Q: The target is an archaeal TIGR00295 family protein, with this sequence: MKLKTHLQKLLTQHNCSKSVIRHSAAVADRALEIAKNFSVPIDATLVFTGAMLHDIGRGETHGLEHFISSARIVRKEGFSEDVARIVERHIGAGITAEEAGALGLPPQDYIAETPEEIVVSYADNLTSGTKRLTFDEARTRFVKRLGSSHPALSRLDAQHRQIHGWSKKS

The starting nanobody, numbered sequentially like the target, is: QVQLVESGGGLVRPGGSLRLSCAASGSSISTYFMGWYRQAPGKQRELVARILRGDRKSYADSVKGRFTISRDNAKNAVYLQMNSLKPEDTAVYYCNALPPKGTGEFYWGQGTQVTVSS

Predicted structure:
């Protein structure tokens, strides 16, 4: 069975809508396109799997905590901890332990660290439904949602710099 | 700037073991994500193992249970213990240093050949 088909069946089995499945595929395609330009090799299967499954928790909840549900589901389904880390750290530009505590979530860091984790989070931030956004468009949406002084903006800017730093120069 | 030099490669029979070393100089590796990559003839370079913050270790599925990555910050070195070697492990093995923050430079060693053959 082709990996994409298997993962889409899994999303359906966990009550994910067609729009969630299409969004996840768009994020996966974009993450791989971005990572193709990296000068540091990445685990492309890990990126694809993590991106396809990042919103699997939306079959249970549409709330902020869906990334926690996603991590629980992928662990229960027997995926590697590397996949679980991607889905658990995909939300926005990351959430610090202090921010998570203030939001009523388990108080730990949910910040992407590896190139695989960061490229999935970054691609997700630059994808609205199935529509690809520029970085500037994505940043404008963060400002509208969080305010211009929110610490997540600095983390989003750091992700953008990291992605460019890993990318081959033209 | 970090310079990386691998050693410990060689010819080994299937089922054998090798220990690769990566000696780093120029800067401390204690804050870097250190990794081992390999490239077989005609194939793209692939991640084998990474050692991350808090000494969290990650392995490619093909080597789990057989390979162990470790680091010794006092010696500024990273190691790859390779057990139960198979012909498909034949490759040039590269050490890599990747900074965990910023748009950091990443560094490659020259590589060391590992050949698994009967």
């Amino acid at each position: 069975m082709k990996l994409k088909t298997h993962l889409q069946k899994l999303l359906t089995q966990h009550n994910c809508s067609k729009s969630v499945i299409r969004h996840s595929a768009a994020v996966a395609d974009r993450a791989l396109e971005i990572a193709k330009n990296f000068s540091v090799p990445i685990d492309a299967t890990l990126v694809f799997t993590g991106a396809m499954l990042h919103d699997i928790g939306r079959g249970e909840t549409h709330g902020l905590e869906h990334f926690i549900s996603s991590a629980r589901i992928v662990r229960k389904e027997g995926f590697s901890e590397d996949v679980a880390r991607i889905v658990e750290r995909h939300i926005g530009a990351g959430i610090t332990a202090e921010e998570a505590g203030a939001l009523g979530l388990p108080p730990q860091d949910y910040i992407a660290e590896t190139p695989e984790e960061i490229v999935v989070s970054y691609a997700d931030n630059l994808t609205s439904g199935t529509k690809r956004l520029t970085f500037d468009e994505a940043r404008t949406r963060f400002v509208k949602r969080l305010g211009s002084s929110h610490p997540a903006l600095s983390r989003l800017d750091a992700q953008h710099r990291q992605i460019h730093g890993w990318s081959k120069k033209s | 700037q970090v310079q990386l030099v691998e050693s410990g490669g060689g010819l080994v029979r299937p089922g054998g073991s090798l220990r690769l070393s990566c000696a780093a100089s120029g800067s401390s590796i204690s804050t870097y994500f250190m990794g081992w990559y390999r490239q077989a003839p005609g194939k793209q370079r692939e991640l084998v193992a990474r050692i991350l913050r808090g000494d969290r270790k990650s392995y490619a599925d093909s080597v789990k249970g057989r390979f162990t990555i470790s680091r010794d910050n006092a010696k500024n070195a990273v190691y790859l213990q390779m057990n139960s070697l198979k012909p498909e492990d034949t490759a040039v093995y590269y050490c890599n240093a990747l900074p965990p923050k910023g748009t950091g430079e990443f560094y490659w060693g020259q590589g060391t050949q590992v050949t698994v053959s009967s």

A: Everything said here about structures and binding comes from computational prediction, not measurement.

Q: What does R56W do in the nanobody's CDR2?

A: It gives a predicted loss. R56 forms salt bridges with the target's D82 and E117 and lies against its like-charged R85. Tryptophan cannot keep those bridges, and the mutant has no reliable docking.

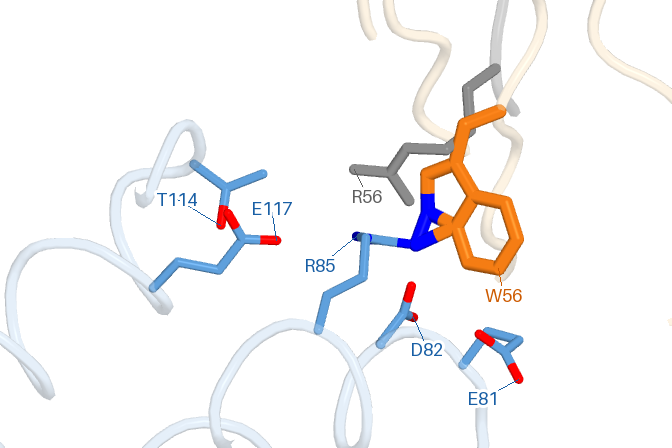
R56W near target D82, R85 and E117, with the old side chain gray, the new one orange and target residues blue. The close-ups each come from a single predicted structure, whose polar contacts are dashed; the discussion ignores those that don't recur across predictions.

Q: And L98F+F106L, both in CDR3?

A: The pair is expected to hurt. L98 rests on the target's P115 and W166, and F106 on its S39. One side chain grows while the other shrinks, but the resulting pose is uncertain and neither can be blamed alone.

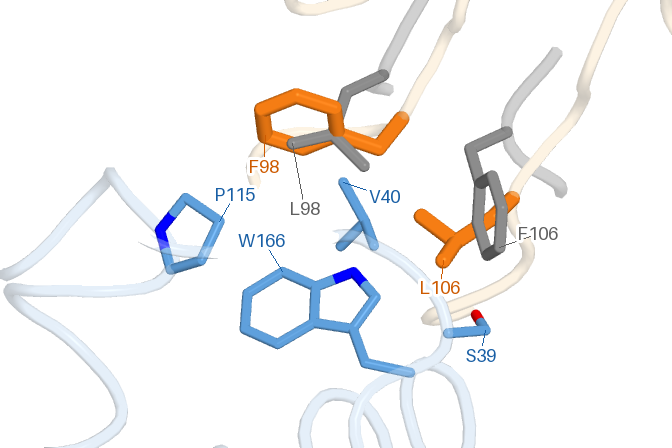
L98F+F106L beside target S39, V40, P115 and W166.

Q: How does R53I fare in CDR2?

A: The predicted effect is negative. Isoleucine has no charge to maintain R53's salt bridge with the target's E113, which may be why no dependable complex emerges.

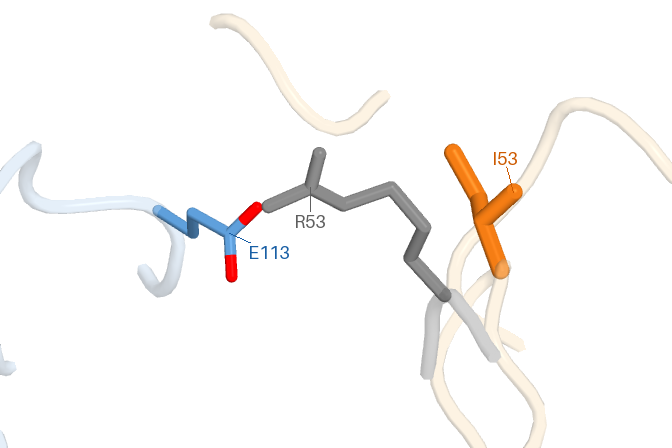
R53I laid onto the earlier design's pose, by target E113.

Q: What about F106E?

A: This mutant is expected to be a weaker binder. A carboxylate replaces the ring lying on the target's S39. Partly burying a charge could be costly, though the placement is too doubtful to tell.

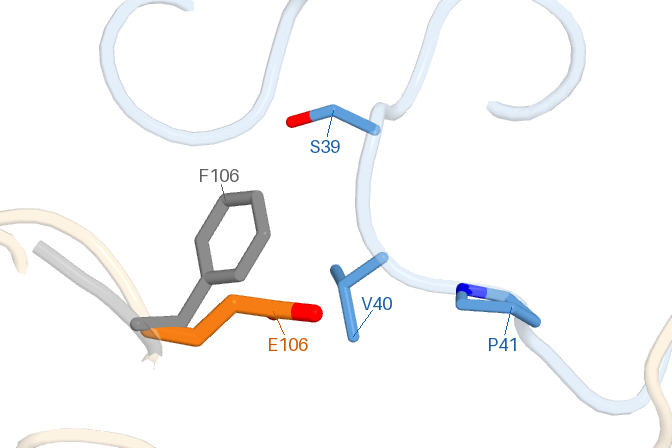
F106E overlaid on the earlier pose, near target S39, V40 and P41.

Q: What comes of R56Y+P100Y, in CDR2 and CDR3?

A: A predicted gain, making this the running best. Y56 gives up arginine's salt bridges but packs against the target's E81 and R85 and hydrogen-bonds to its D82. It also removes a positive charge beside R85. Tryptophan does that too, so tyrosine's shape and hydroxyl may matter. Position 100 only grazes the target's Q162 before and after, but the substitutions come together, so neither earns sole credit.

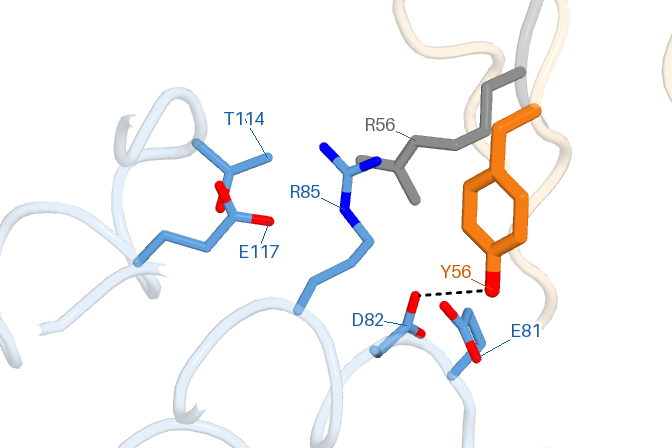
R56Y among target E81, D82, R85 and E117.

Q: With both tyrosines kept, what does K101S do in CDR3?

A: It is expected to hurt badly, and the docking becomes unreliable. K101 merely brushes the target's Q162, so its contacts do not explain the loss.

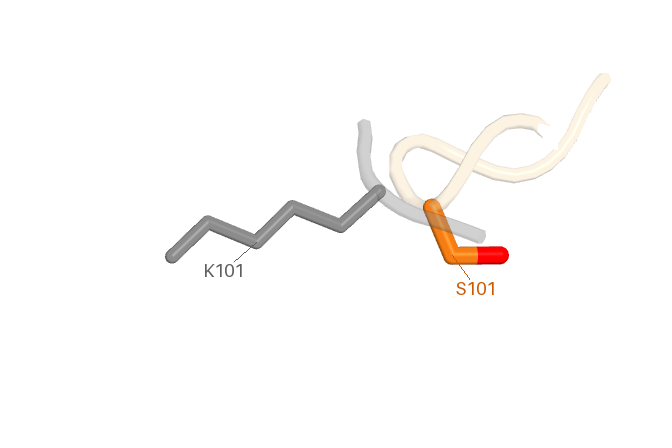
K101S, with no target residue close enough to be drawn.

Q: And S58V, in CDR2?

A: The predicted effect is strongly negative, with no trustworthy pose. S58 hydrogen-bonds to the target's D82. Valine has no hydroxyl and would put a nonpolar group beside that carboxylate, a likely penalty.

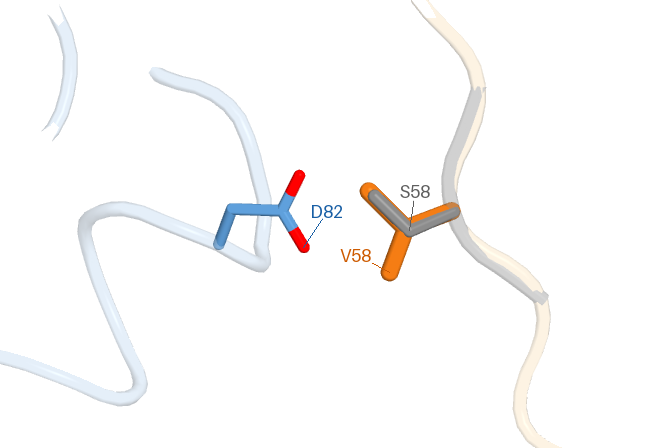
S58V placed on the earlier pose, next to target D82.

Q: What happens with L98M?

A: It brings a large predicted gain and becomes the running best. Like leucine here, methionine sits on the target's V40 and P115. New packing appears elsewhere: the nanobody's R45, T103 and F106 meet the target's P41, R161 and W166, respectively. The flexible, unbranched side chain may let the surfaces settle closer.

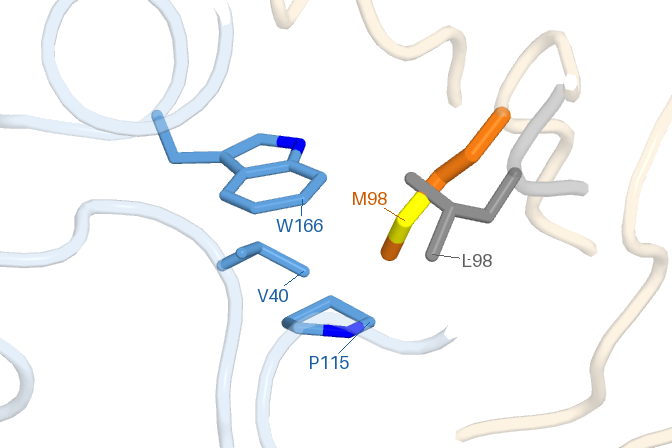
L98M with target V40, P115 and W166.

Q: Building on M98, how does F33S+G104Y do, in CDR1 and CDR3?

A: This is expected to be a much weaker binder. Serine loses most of F33's contact with the target's E113. Y104 presses on the target's R161 and Q162, where glycine only skimmed the surface, and the nanobody's T103 loses R161. Fresh contacts, including a salt bridge from its R53 to the target's D109, evidently do not compensate. Either substitution could be responsible.

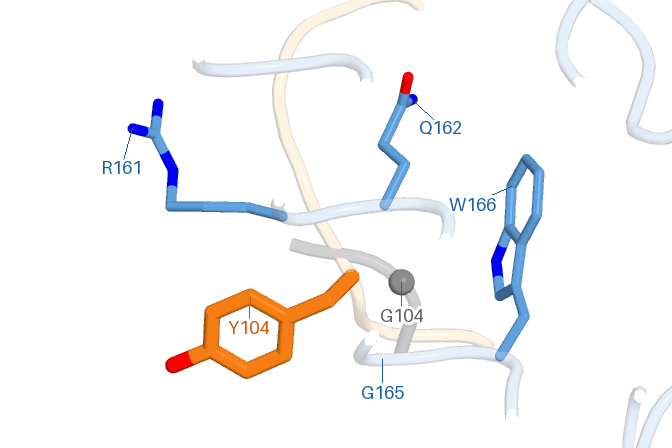
G104Y facing target R161, Q162, G165 and W166.

Q: What is the effect of R53K?

A: A large predicted loss, and the pose cannot be trusted. Lysine keeps the charge, but is shorter and lacks arginine's broad guanidinium group, which the salt bridge to the target's E113 may need.

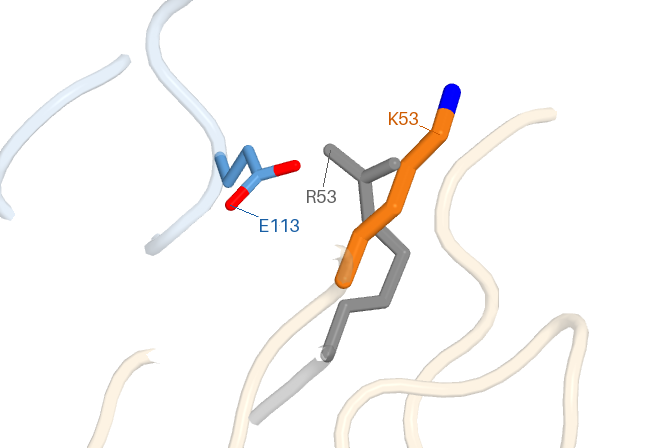
R53K beside target E113.

Q: And R50W, in CDR2?

A: It is expected to hurt considerably. R50 forms a salt bridge with the target's E116, which a bulky neutral ring cannot replace. No convincing binding mode remains.

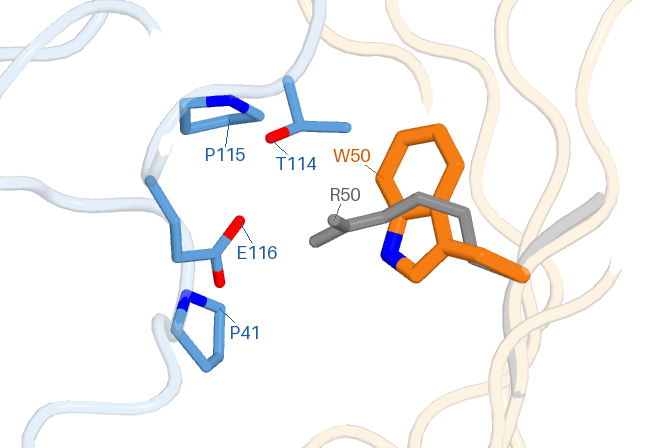
R50W superimposed on the earlier pose, near target P41, T114, P115 and E116.

Q: What does F33Y do?

A: The predicted effect is negative, and large. Both rings lie against the target's E113, so the contacts offer no explanation. The added hydroxyl may be hard to accommodate.

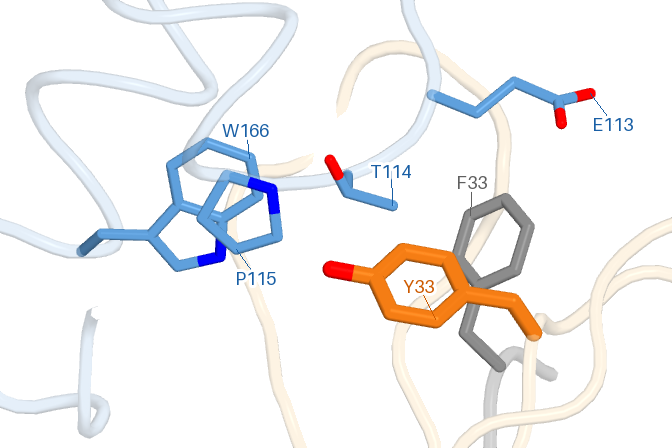
F33Y alongside target E113, T114, P115 and W166.

Q: How about F106S?

A: It is expected to help, and takes over as the running best. Serine gives up the ring's packing on the target's S39 and W166 and just brushes its V40, while the nanobody's M98 now reaches W166. Perhaps removing the ring makes room for methionine. Glutamate also removed it, with a predicted loss, but added a charge and came before M98.

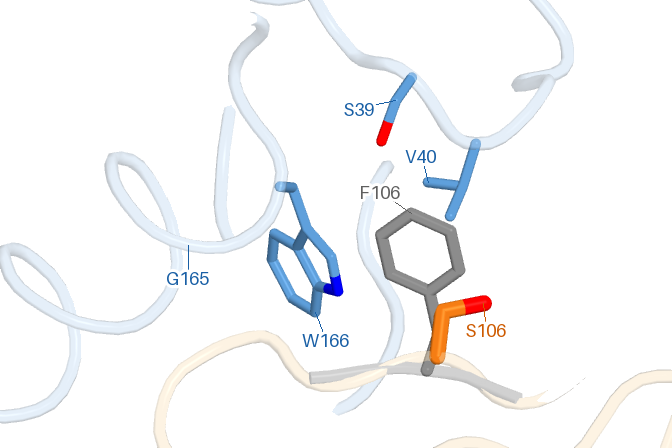
F106S near target S39, V40, G165 and W166.

Q: With S106 in place, what does R53K do?

A: Again there is a large predicted loss. This time the model shows lysine touching the target's E113 without forming the salt bridge, and the nanobody's T103 losing the target's R161. Positive charge alone seems insufficient at 53.

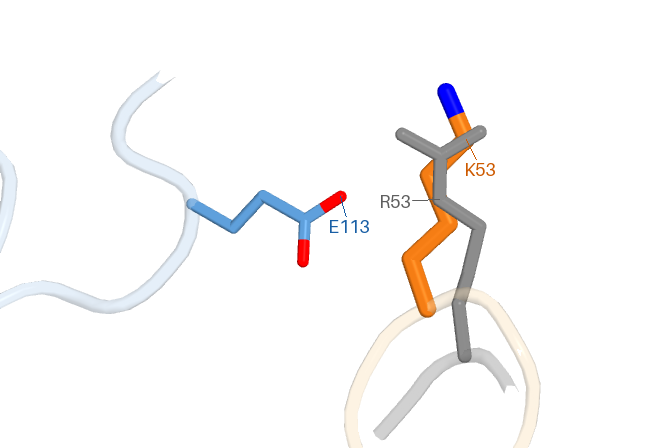
R53K with target E113.

Q: What follows from L52D, in CDR2?

A: The mutant is expected to be a far weaker binder, with an uncertain placement. L52 covers the target's T114. Aspartate removes that nonpolar contact and brings negative charge near the target's E113, probably a poor match.

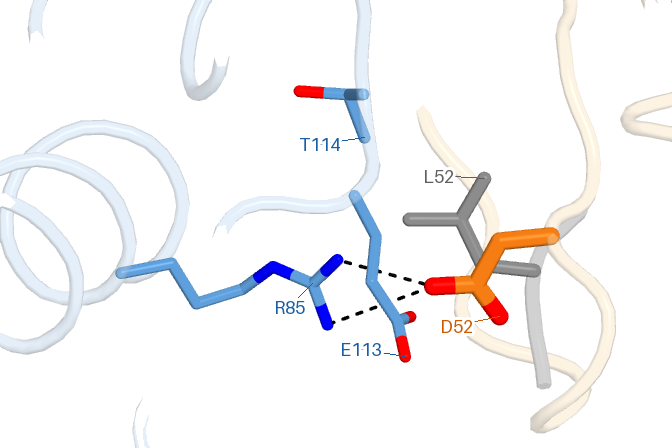
L52D near target R85, E113 and T114.

Q: And R50Y?

A: Its predicted effect is sharply negative, leaving no credible pose. Like tryptophan, tyrosine forfeits the salt bridge to the target's E116, suggesting that this site wants a cation rather than a ring.

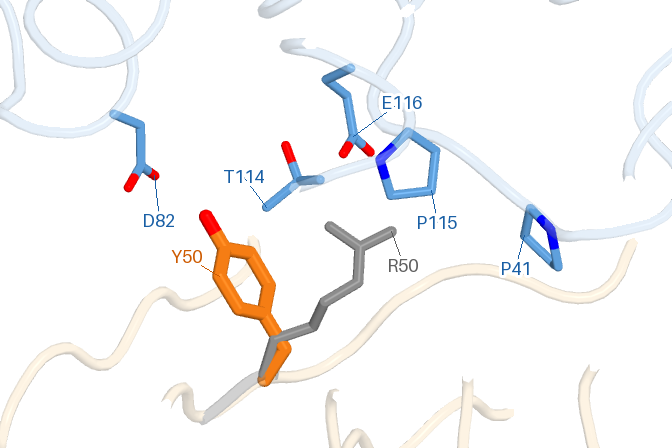
R50Y set onto the earlier pose, near target P41, D82, T114 and E116.

Q: What does F33I do?

A: It yields a predicted gain and becomes the running best. By now F33 only lightly touches the target's E113 and T114, as does isoleucine. However, the nanobody's R50 adds a hydrogen bond to the backbone of the target's P41. A compact nonpolar side chain may permit a better fit than phenylalanine, tyrosine or serine, though serine was never tested alone.

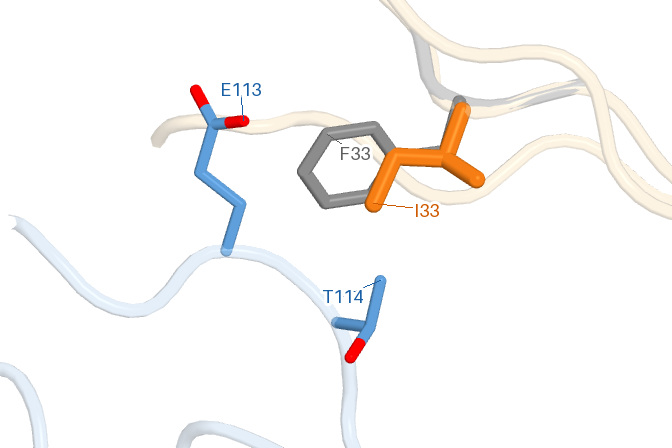
F33I next to target E113 and T114.

Q: Which design is best overall?

A: The one carrying F33I+R56Y+L98M+P100Y+F106S. It is expected to be a much stronger binder than the start, and its interface is modelled with confidence. Its sequence is: QVQLVESGGGLVRPGGSLRLSCAASGSSISTYIMGWYRQAPGKQRELVARILRGDYKSYADSVKGRFTISRDNAKNAVYLQMNSLKPEDTAVYYCNAMPYKGTGESYWGQGTQVTVSS

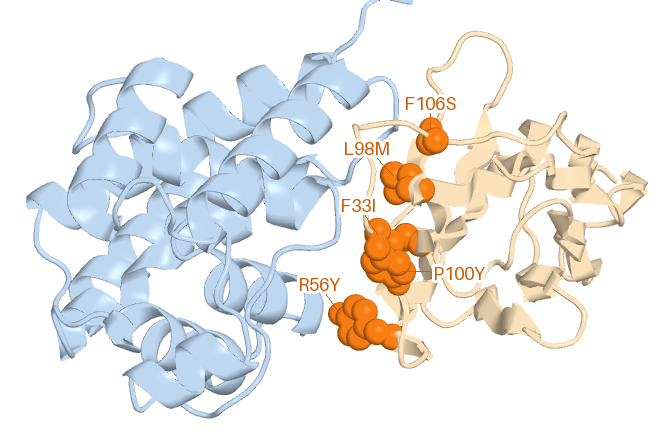
The final complex, target pale blue and binder pale orange, with side chains that differ from the start as orange spheres.

Q: What does this target want from a binder?

A: The predictions favor arginines at nanobody positions 50 and 53, paired with the target's E116 and E113, and a nonpolar L52 over its T114. They favor tyrosine at 56, packed against the target's E81 and R85 and hydrogen-bonded to its D82, together with Y100, which ends up against the target's E113.

The target's nonpolar V40, P115 and W166 suit a flexible methionine at 98, accompanied by a small, neutral residue at 106. The nanobody's framework residues Y37, R45 and W108 cover the target's P41, while its T103 rests on the target's R161. Isoleucine is preferred at 33, and S58 and K101 are best retained.

In the binder, the predictions argue against aromatic rings at 50, lysine or isoleucine at 53, acids at 52 or 106, tryptophan at 56 and tyrosine at 33.